# Editing a minibinder against ribonuclease VapC

The target is ribonuclease VapC from Leucobacter.

Target sequence: MTASLLSCDTSVLVPALLPGHMQHRVCRTAIRKVSVIPGHVLLESYRVLTTLPGRDRVTPFQAAAALDALPWDVVSPRDADPRALIRELARDGRPGGPVYDAHIAASCHAVGTTLLTRDRRAVPHYELVGLSYRLVSDD

Starting binder sequence: MKELAEILSKLIKVIKKFKSPKRAIKIIEKILEILKEILKKISSSSSSSSSSAIAFLILIISGFEFNLDYYKNKEEEEEEEQ

Predicted structure:
């Protein structure tokens, strides 16, 4: 296990950051062995943290500072130009959906990473592209 | 809060340069103790004006807890290599 890389997406990271989140404990435990993070997940987490309702919302400066504090190295797709990824999705006839899930998957493939996720809707895509993933169970 | 964030950012950069995970762990544990005490103080004086500081401090504490996990994992890896 320590030889394989683990990462996570926003559906795990944001609850792990927020002790008041209903899924905090399971996500906090799940990320203990995470060692890398897809760059898009940081961008998506910034958006989420700065638009949270109520008392959990932070300012742009605060979100940036909190994300800067994370220890993990960023992973990215081997091909920095996303148009190759877009052409593959189009060739396979896969409309819209979360094209960002595809970008995350490509980032994980570049370094051979297993992705921790709570997003069951992304699972069919991850299976189709052969991404190693693990669902973080809330039960 | 800007000053605290700047200090913490510099501390993280220094911690990343440590070659010893054990040293990083000790410093992170002390930082967490201090941050949790500050959070308790601000929370107990609670007014709506401090809610942004509370939210930020919660996120920063979480980040340092992830750093603690990270360096504990590195310590375990180094012990396995020896």
């Amino acid at each position: 296990m320590t030889a394989s890389l683990l990462s996570c997406d926003t559906s795990v990271l944001v609850p792990a950051l927020l002790p008041g989140h209903m899924q905090h404990r399971v996500c906090r435990t799940a990320i203990r062995k995470v060692s890398v993070i897809p760059g898009h997940v940081l961008l998506e987490s910034y958006r989420v943290l700065t638009t949270l309702p109520g008392r959990d919302r932070v300012t742009p400066f605060q979100a940036a500072a909190a994300l800067d504090a994370l220890p993990w190295d960023v992973v990215s797709p081997r091909d920095a130009d996303p148009r190759a990824l877009i052409r593959e999705l189009a060739r396979d006839g896969r409309p819209g959906g979360p094209v960002y899930d595809a970008h995350i998957a490509a980032s994980c493939h570049a370094v051979g990473t297993t992705l921790l996720t709570r997003d069951r809707r992304a699972v069919p895509h991850y299976e189709l592209v052969g991404l190693s993933y693990r669902l973080v169970s809330d039960d | 809060m800007k000053e605290l964030a700047e200090i913490l950012s510099k501390l993280i950069k220094v911690i990343k340069k440590f070659k010893s995970p054990k040293r990083a762990i000790k410093i992170i544990e002390k930082i967490l103790e201090i941050l949790k005490e500050i959070l308790k103080k601000i929370s107990s004086s609670s007014s709506s004006s401090s809610s942004s500081a509370i939210a930020f401090l919660i996120l920063i504490i979480s980040g340092f807890e992830f750093n603690l996990d990270y360096y504990k994992n590195k310590e375990e890896e180094e012990e396995e290599e020896q």

All structures and binding effects described here are computational predictions, with no experimental measurements behind them.

## Lys2Asp, Ile60Met and Ser62Gln

The first mutant combines Lys2Asp, Ile60Met and Ser62Gln, and predicted binding is improved over the starting design. Asp2, in the binder's first helix, lies against target Phe61 as the lysine does. In the third helix, Met60 takes over the isoleucine's contact with target Ala66.

Binder Ser62 touches target Leu17 and hydrogen-bonds to its backbone. The longer glutamine still touches Leu17, but bonds to the backbone of target Ala16 and also reaches Pro19. That reach may help, although no edit can be credited separately. All three are carried forward, and this mutant becomes the reference.

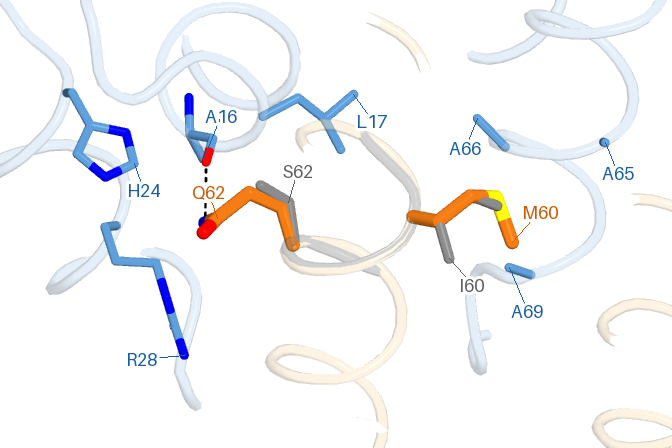
Ser62Gln and Ile60Met near target Ala16, Leu17 and Ala66, with old side chains in gray, new ones in orange and target residues in blue. Here and below, any dashes link polar atoms that lie close in one sampled model; the text counts only contacts that most of the models share.

## Phe66Thr

Phe66Thr is strongly disfavored by the calculation. The binder's ring, on the third helix, sits among target Ala16, Leu17, Arg28, Ile31, Leu70, Pro71 and Trp72, a largely hydrophobic patch. Threonine retains Leu70 and Trp72 and hydrogen-bonds to Arg28, but loses the rest.

Elsewhere, binder Gln62 trades its bond to target Ala16 for one to Arg28, and binder Ser52 loses its bond to target Gln62. In this background, the new contacts apparently cannot make up for the lost ones.

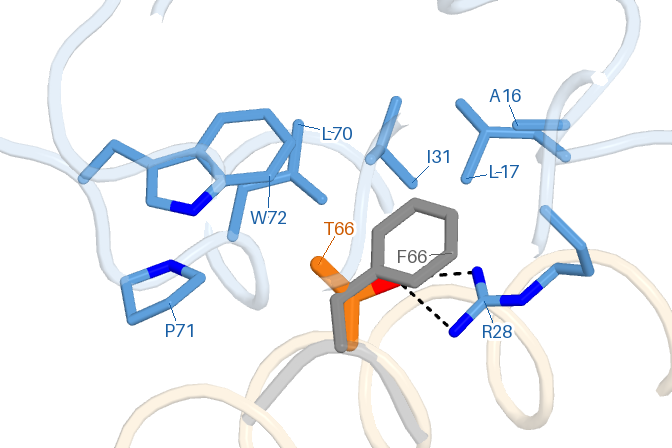
Phe66Thr among target Ala16, Leu17, Arg28, Ile31, Leu70, Pro71 and Trp72.

## Glu76Asn

With Glu76Asn, predicted binding is essentially unchanged. The glutamate, late in the binder's third helix, forms a salt bridge with target Lys33, whereas the shorter, neutral asparagine finds no steady partner. Exposed ion pairs compete with water and often contribute little, which may be the case here. The reference keeps Glu76.

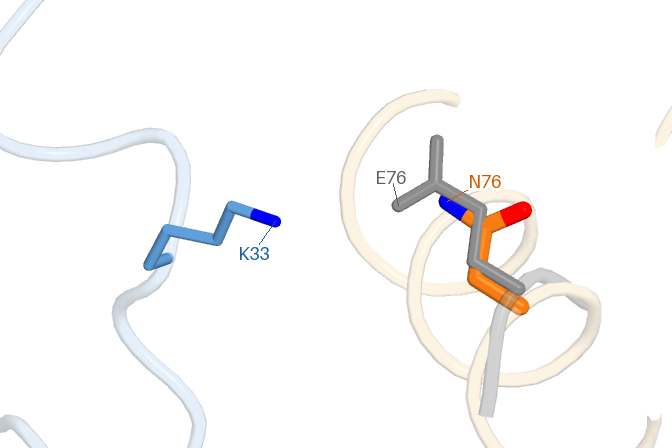
Glu76Asn beside target Lys33.

## Asn67Tyr

Asn67Tyr sharply reduces predicted binding. Binder Asn67 touches target Pro71 and hydrogen-bonds to the backbone of Ala69, where a target helix gives way to a loop. Tyrosine lies against target Ala69, Leu70 and Pro71 but makes no such bond, and binder Tyr70 loses contact with target Trp72. A compact amide suits exposed backbone at a helix end, and the bulky ring probably both removes that anchor and disturbs its neighbors.

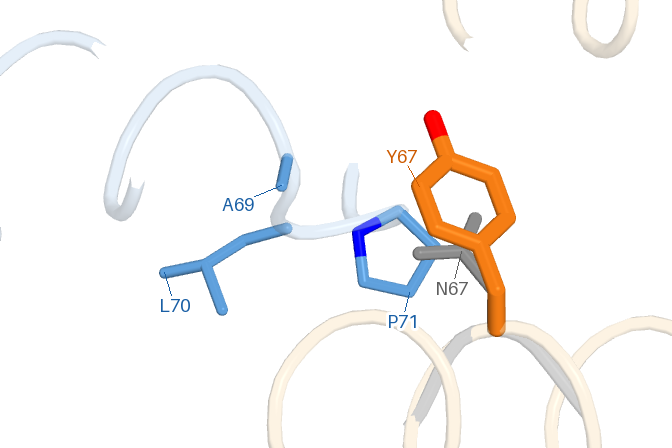
Asn67Tyr beside target Ala69, Leu70 and Pro71.

## Gly63Val

Gly63Val is favored by the calculation. With no side chain, this glycine in the binder's third helix only grazes target Ala69 and Leu70. Valine settles against both and against target Ala66, while binder Phe66 gives up its contact with target Pro71. The likely explanation is that valine fills a gap over a nonpolar surface, and replacing a flexible glycine may also steady the helix. Val63 joins the reference.

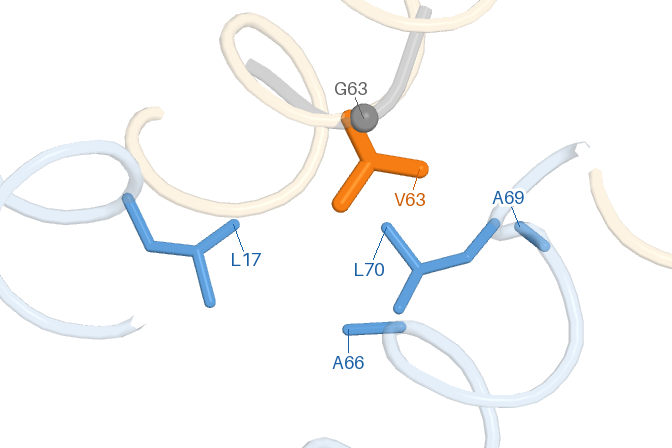
Gly63Val with target Leu17, Ala66, Ala69 and Leu70.

## Phe18Met, Ser52Gln and Ala55Pro

Together, Phe18Met, Ser52Gln and Ala55Pro leave predicted binding about level. Binder position 18 lies in a loop and has no steady target contact with either residue. Ser52 hydrogen-bonds to target Gln62, while its replacement only brushes that residue and target Thr59. Pro55 rests against target Asp56 as alanine does, perhaps tolerated because it is near the start of the third helix. None of these edits is kept.

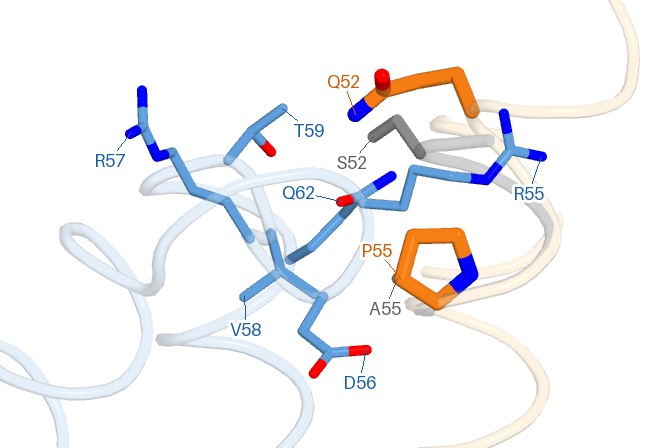
Ala55Pro and Ser52Gln near target Asp56, Thr59 and Gln62.

## Tyr70Phe

The calculation is indifferent to Tyr70Phe. Both binder rings lie against target Pro71 and Trp72, so the contact seems to depend on the aromatic surface and not on the hydroxyl. Tyr70 stays.

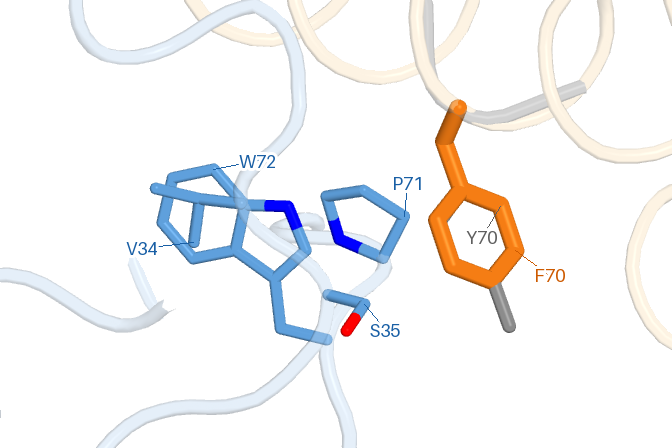
Tyr70Phe beside target Pro71 and Trp72.

## Ala5Ser, Leu59Phe and Asp69Gly

The combination of Ala5Ser, Leu59Phe and Asp69Gly is heavily disfavored by the calculation. The mutant cannot be placed reliably on the target, so only the old contacts offer clues. Binder Ala5 touches target Phe61, and Leu59 nestles among target Leu17, Leu49, Val58 and Ala66. Binder Asp69 forms a salt bridge with target Arg28 and touches Arg32.

Phenylalanine could crowd the leucine's pocket, glycine removes a charge and may loosen the helix, and serine adds polarity beside a ring. Their effects cannot be separated.

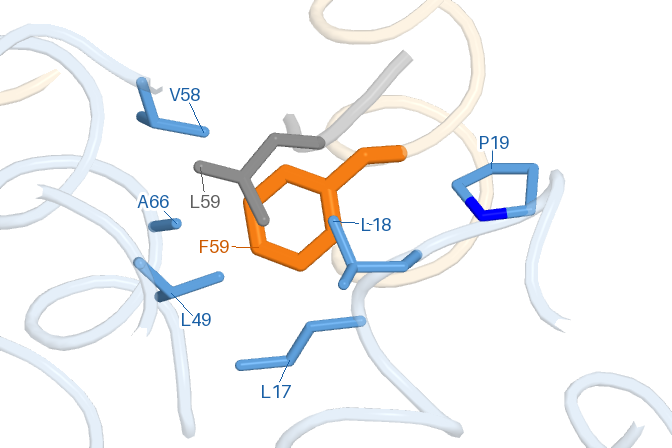
Leu59Phe with target Leu17, Leu49, Val58 and Ala66.

## Phe66Thr with Val63 present

Made in the current reference, Phe66Thr leaves predicted binding about the same. Threonine gives up the ring's contacts with target Ala16, Leu17, Ile31 and Leu70, hydrogen-bonds to Arg28, and touches Pro71 and Trp72. Binder Gln62 gains a contact with target His24 and a backbone hydrogen bond to Arg28.

Only Val63 distinguishes this mutant from the earlier threonine mutant. Its hold on target Leu70 and the nearby alanines may make the ring less necessary, so the cost of losing Phe66 appears to depend on its surroundings. The reference retains phenylalanine.

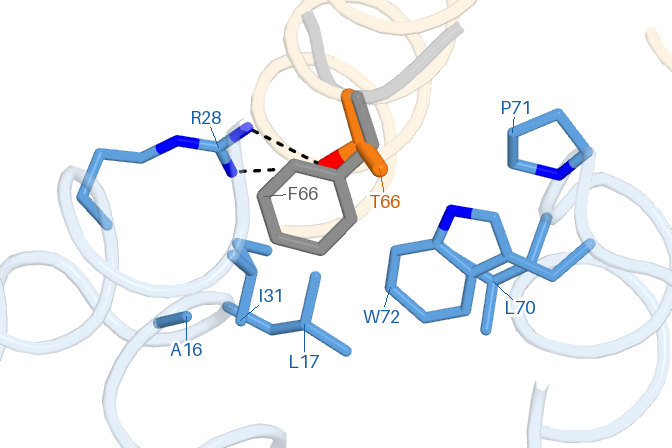
Phe66Thr in the Val63 background, with target Leu17, Arg28, Ile31, Leu70, Pro71 and Trp72.

## Ile27Glu

Ile27Glu has no appreciable effect on predicted binding. The position is in the binder's second helix, and neither residue engages the target steadily. The edit is not retained.

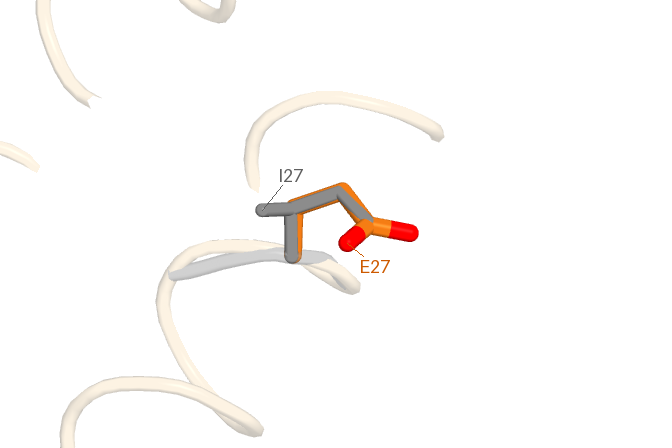
Ile27Glu, with no target residue close enough to be drawn.

## Ser50Ala, Ile58Lys and Val63Ile

Predicted binding holds steady with Ser50Ala, Ile58Lys and Val63Ile. Binder position 50 is in a loop and has no lasting target contact before or after. Lys58 loses the isoleucine's contact with target Pro19, while Ile63 keeps the valine's partners and adds target Leu17. Binder Ser52 also loses its bond to target Gln62, and binder Phe56 leaves target Ala65. Gains and losses may cancel, or each may be small. The reference stands.

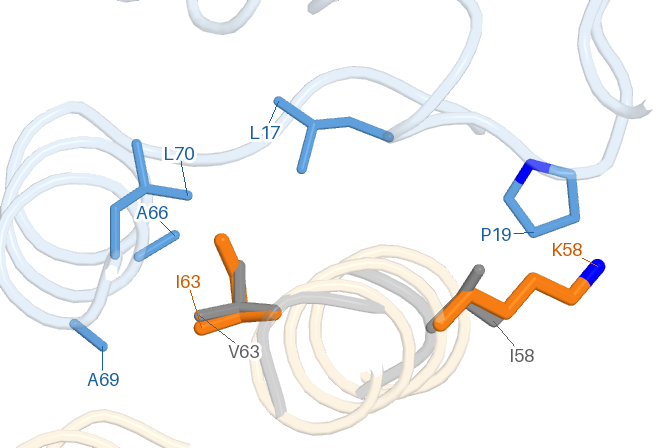
Val63Ile and Ile58Lys with target Leu17, Pro19, Ala66, Ala69 and Leu70.

## Val14Ile

Val14Ile is neither favored nor disfavored by the calculation. Neither side chain at this site in the binder's first helix makes steady contact with the target. Binder Tyr70 loses touch with target Trp72 without evident cost, and Val14 stays.

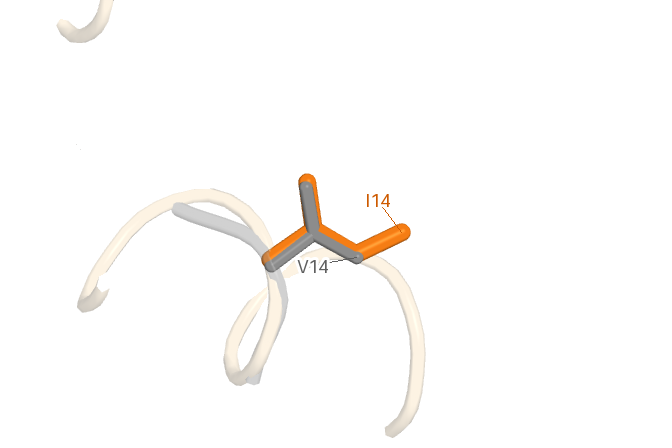
Val14Ile, with no target residue near enough to show.

## Ile12Leu

For Ile12Leu, predicted binding is again unchanged. Both isomers reach from the binder's first helix to target Ala69, so their branching seems to matter little. The contact between binder Tyr70 and target Trp72 lapses here too, suggesting that it is marginal. Ile12 is kept.

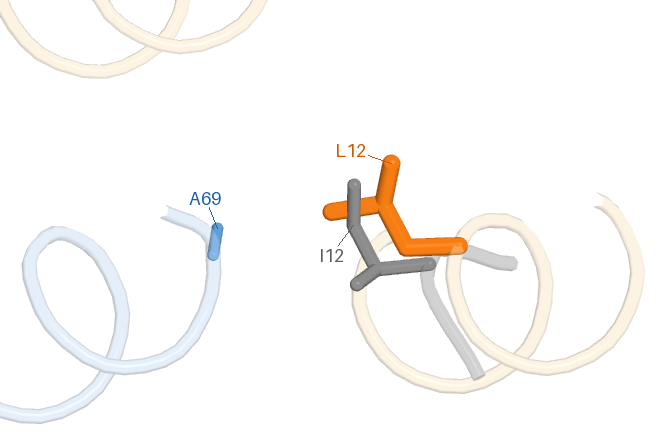
Ile12Leu beside target Ala69.

## Glu29Lys

Glu29Lys makes no real difference to predicted binding. The charge reversal falls in the binder's second helix, where neither residue has a steady target partner, and it is not carried forward.

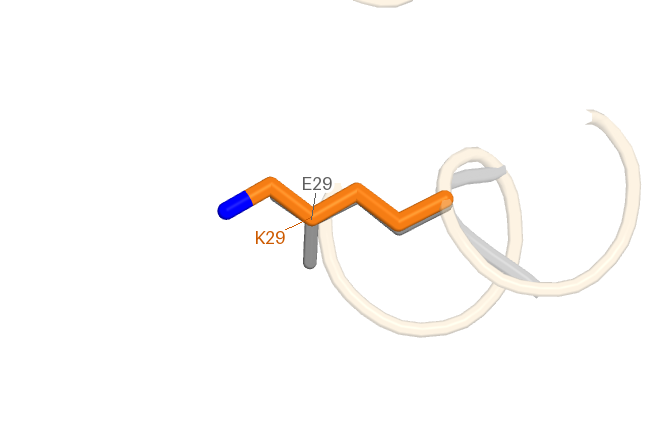
Glu29Lys, with no target residue within drawing range.

## Glu65Leu

The calculation treats Glu65Leu as neutral. Binder Glu65 forms a salt bridge with target Arg28 in the starting design, but in the current reference it only skims that arginine, as does leucine. There is probably little interaction left to lose, and the glutamate stays.

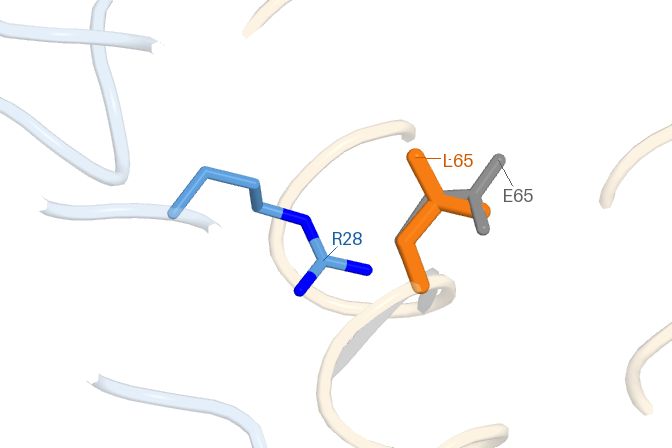
Glu65Leu beside target Arg28.

## Asp2Leu, Ile12Tyr and Asp69Glu

With Asp2Leu, Ile12Tyr and Asp69Glu, predicted binding is reduced. Binder Leu2 keeps the aspartate's contact with target Phe61, and Tyr12 adds target Asp68 to the isoleucine's contact with Ala69. At binder position 69, the longer glutamate still touches target Arg32 but moves its salt bridge there from Arg28. Losing the Arg28 pairing could matter, as could the extra bulk at position 12, but this mutant isolates neither.

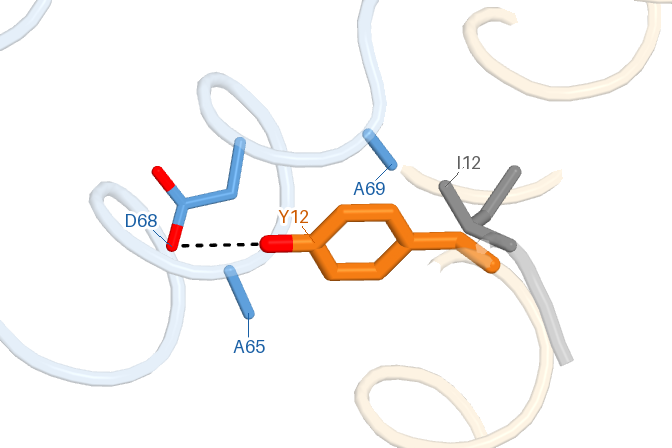
Ile12Tyr near target Ala65, Asp68 and Ala69.

## Met1Gln, Leu59Tyr and Val63Tyr

Predicted binding falls steeply with Met1Gln, Leu59Tyr and Val63Tyr. No dependable arrangement of the complex emerges. In the reference, binder Met1 hardly reaches target Gln62, whereas Leu59 and Val63 sit a helical turn apart against the hydrophobic surface around target Ala66. Tyrosines there plausibly overfill the space. Both mutants with a ring at position 59 fare badly, although each carries other edits.

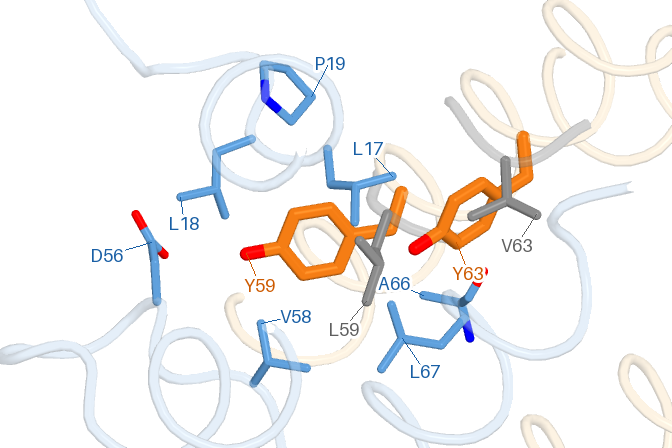
Leu59Tyr and Val63Tyr near target Leu17, Val58 and Ala66.

## Glu6Arg

Glu6Arg leaves predicted binding where it is. Either side chain, on the binder's first helix, makes only glancing contact with target Phe61, so the arginine appears to gain nothing from the ring. The edit is not kept.

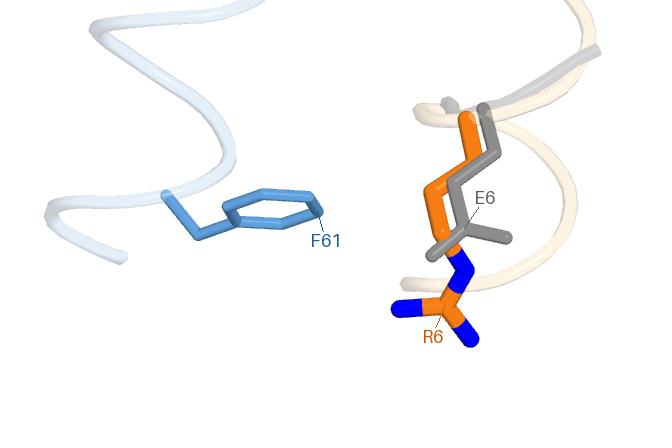
Glu6Arg beside target Phe61.

## The resulting design and what VapC wants

The best design overall is the Gly63Val mutant, which also carries Lys2Asp, Ile60Met and Ser62Gln. Its predicted binding is improved over the start, and its interface is modelled with confidence.

Final binder sequence: MDELAEILSKLIKVIKKFKSPKRAIKIIEKILEILKEILKKISSSSSSSSSSAIAFLILMIQVFEFNLDYYKNKEEEEEEEQ

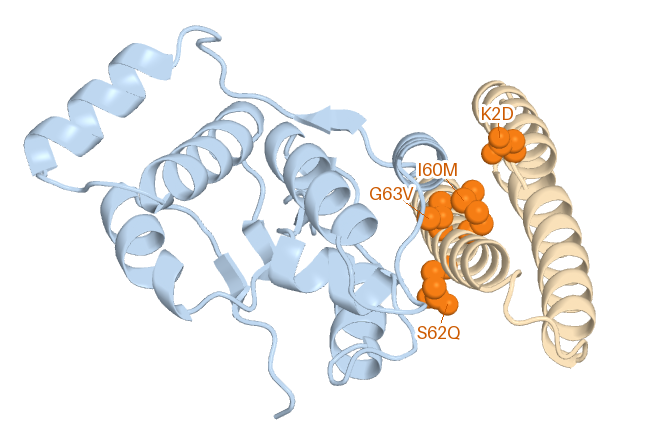
The final complex, with the target in pale blue, the binder in pale orange and side chains that differ from the start as orange spheres.

The predictions favor a binder whose third helix lays well-fitted nonpolar side chains across target Leu17, Ala66, Ala69 and Leu70. Leu59 fits the pocket by target Leu49 and Val58, with Met60 alongside. Position 63 prefers valine to glycine, the only gain traced to a single edit, and isoleucine appears acceptable. Phe66 covers the patch toward target Ile31 and Trp72, though threonine is tolerated once Val63 is present. Either tyrosine or phenylalanine serves at position 70.

Among the binder's polar residues, the calculation supports a compact hydrogen-bonding side chain at position 67, directed at the backbone of target Ala69. Gln62 beside target Leu17 and Pro19, and Asp69 paired with target Arg28, are reasonable to retain, though neither is edited alone. Binder Asn73 hydrogen-bonds to the target's Arg32 backbone and to Lys33 but is untested, while the charges at binder positions 65 and 76 seem dispensable.

The first helix adds contacts with target Phe61 and Ala69, and single edits away from the interface bring no predicted gain. The main things to avoid are tyrosine at binder position 67 and, on the less direct evidence of combined edits, aromatic bulk at positions 59 and 63.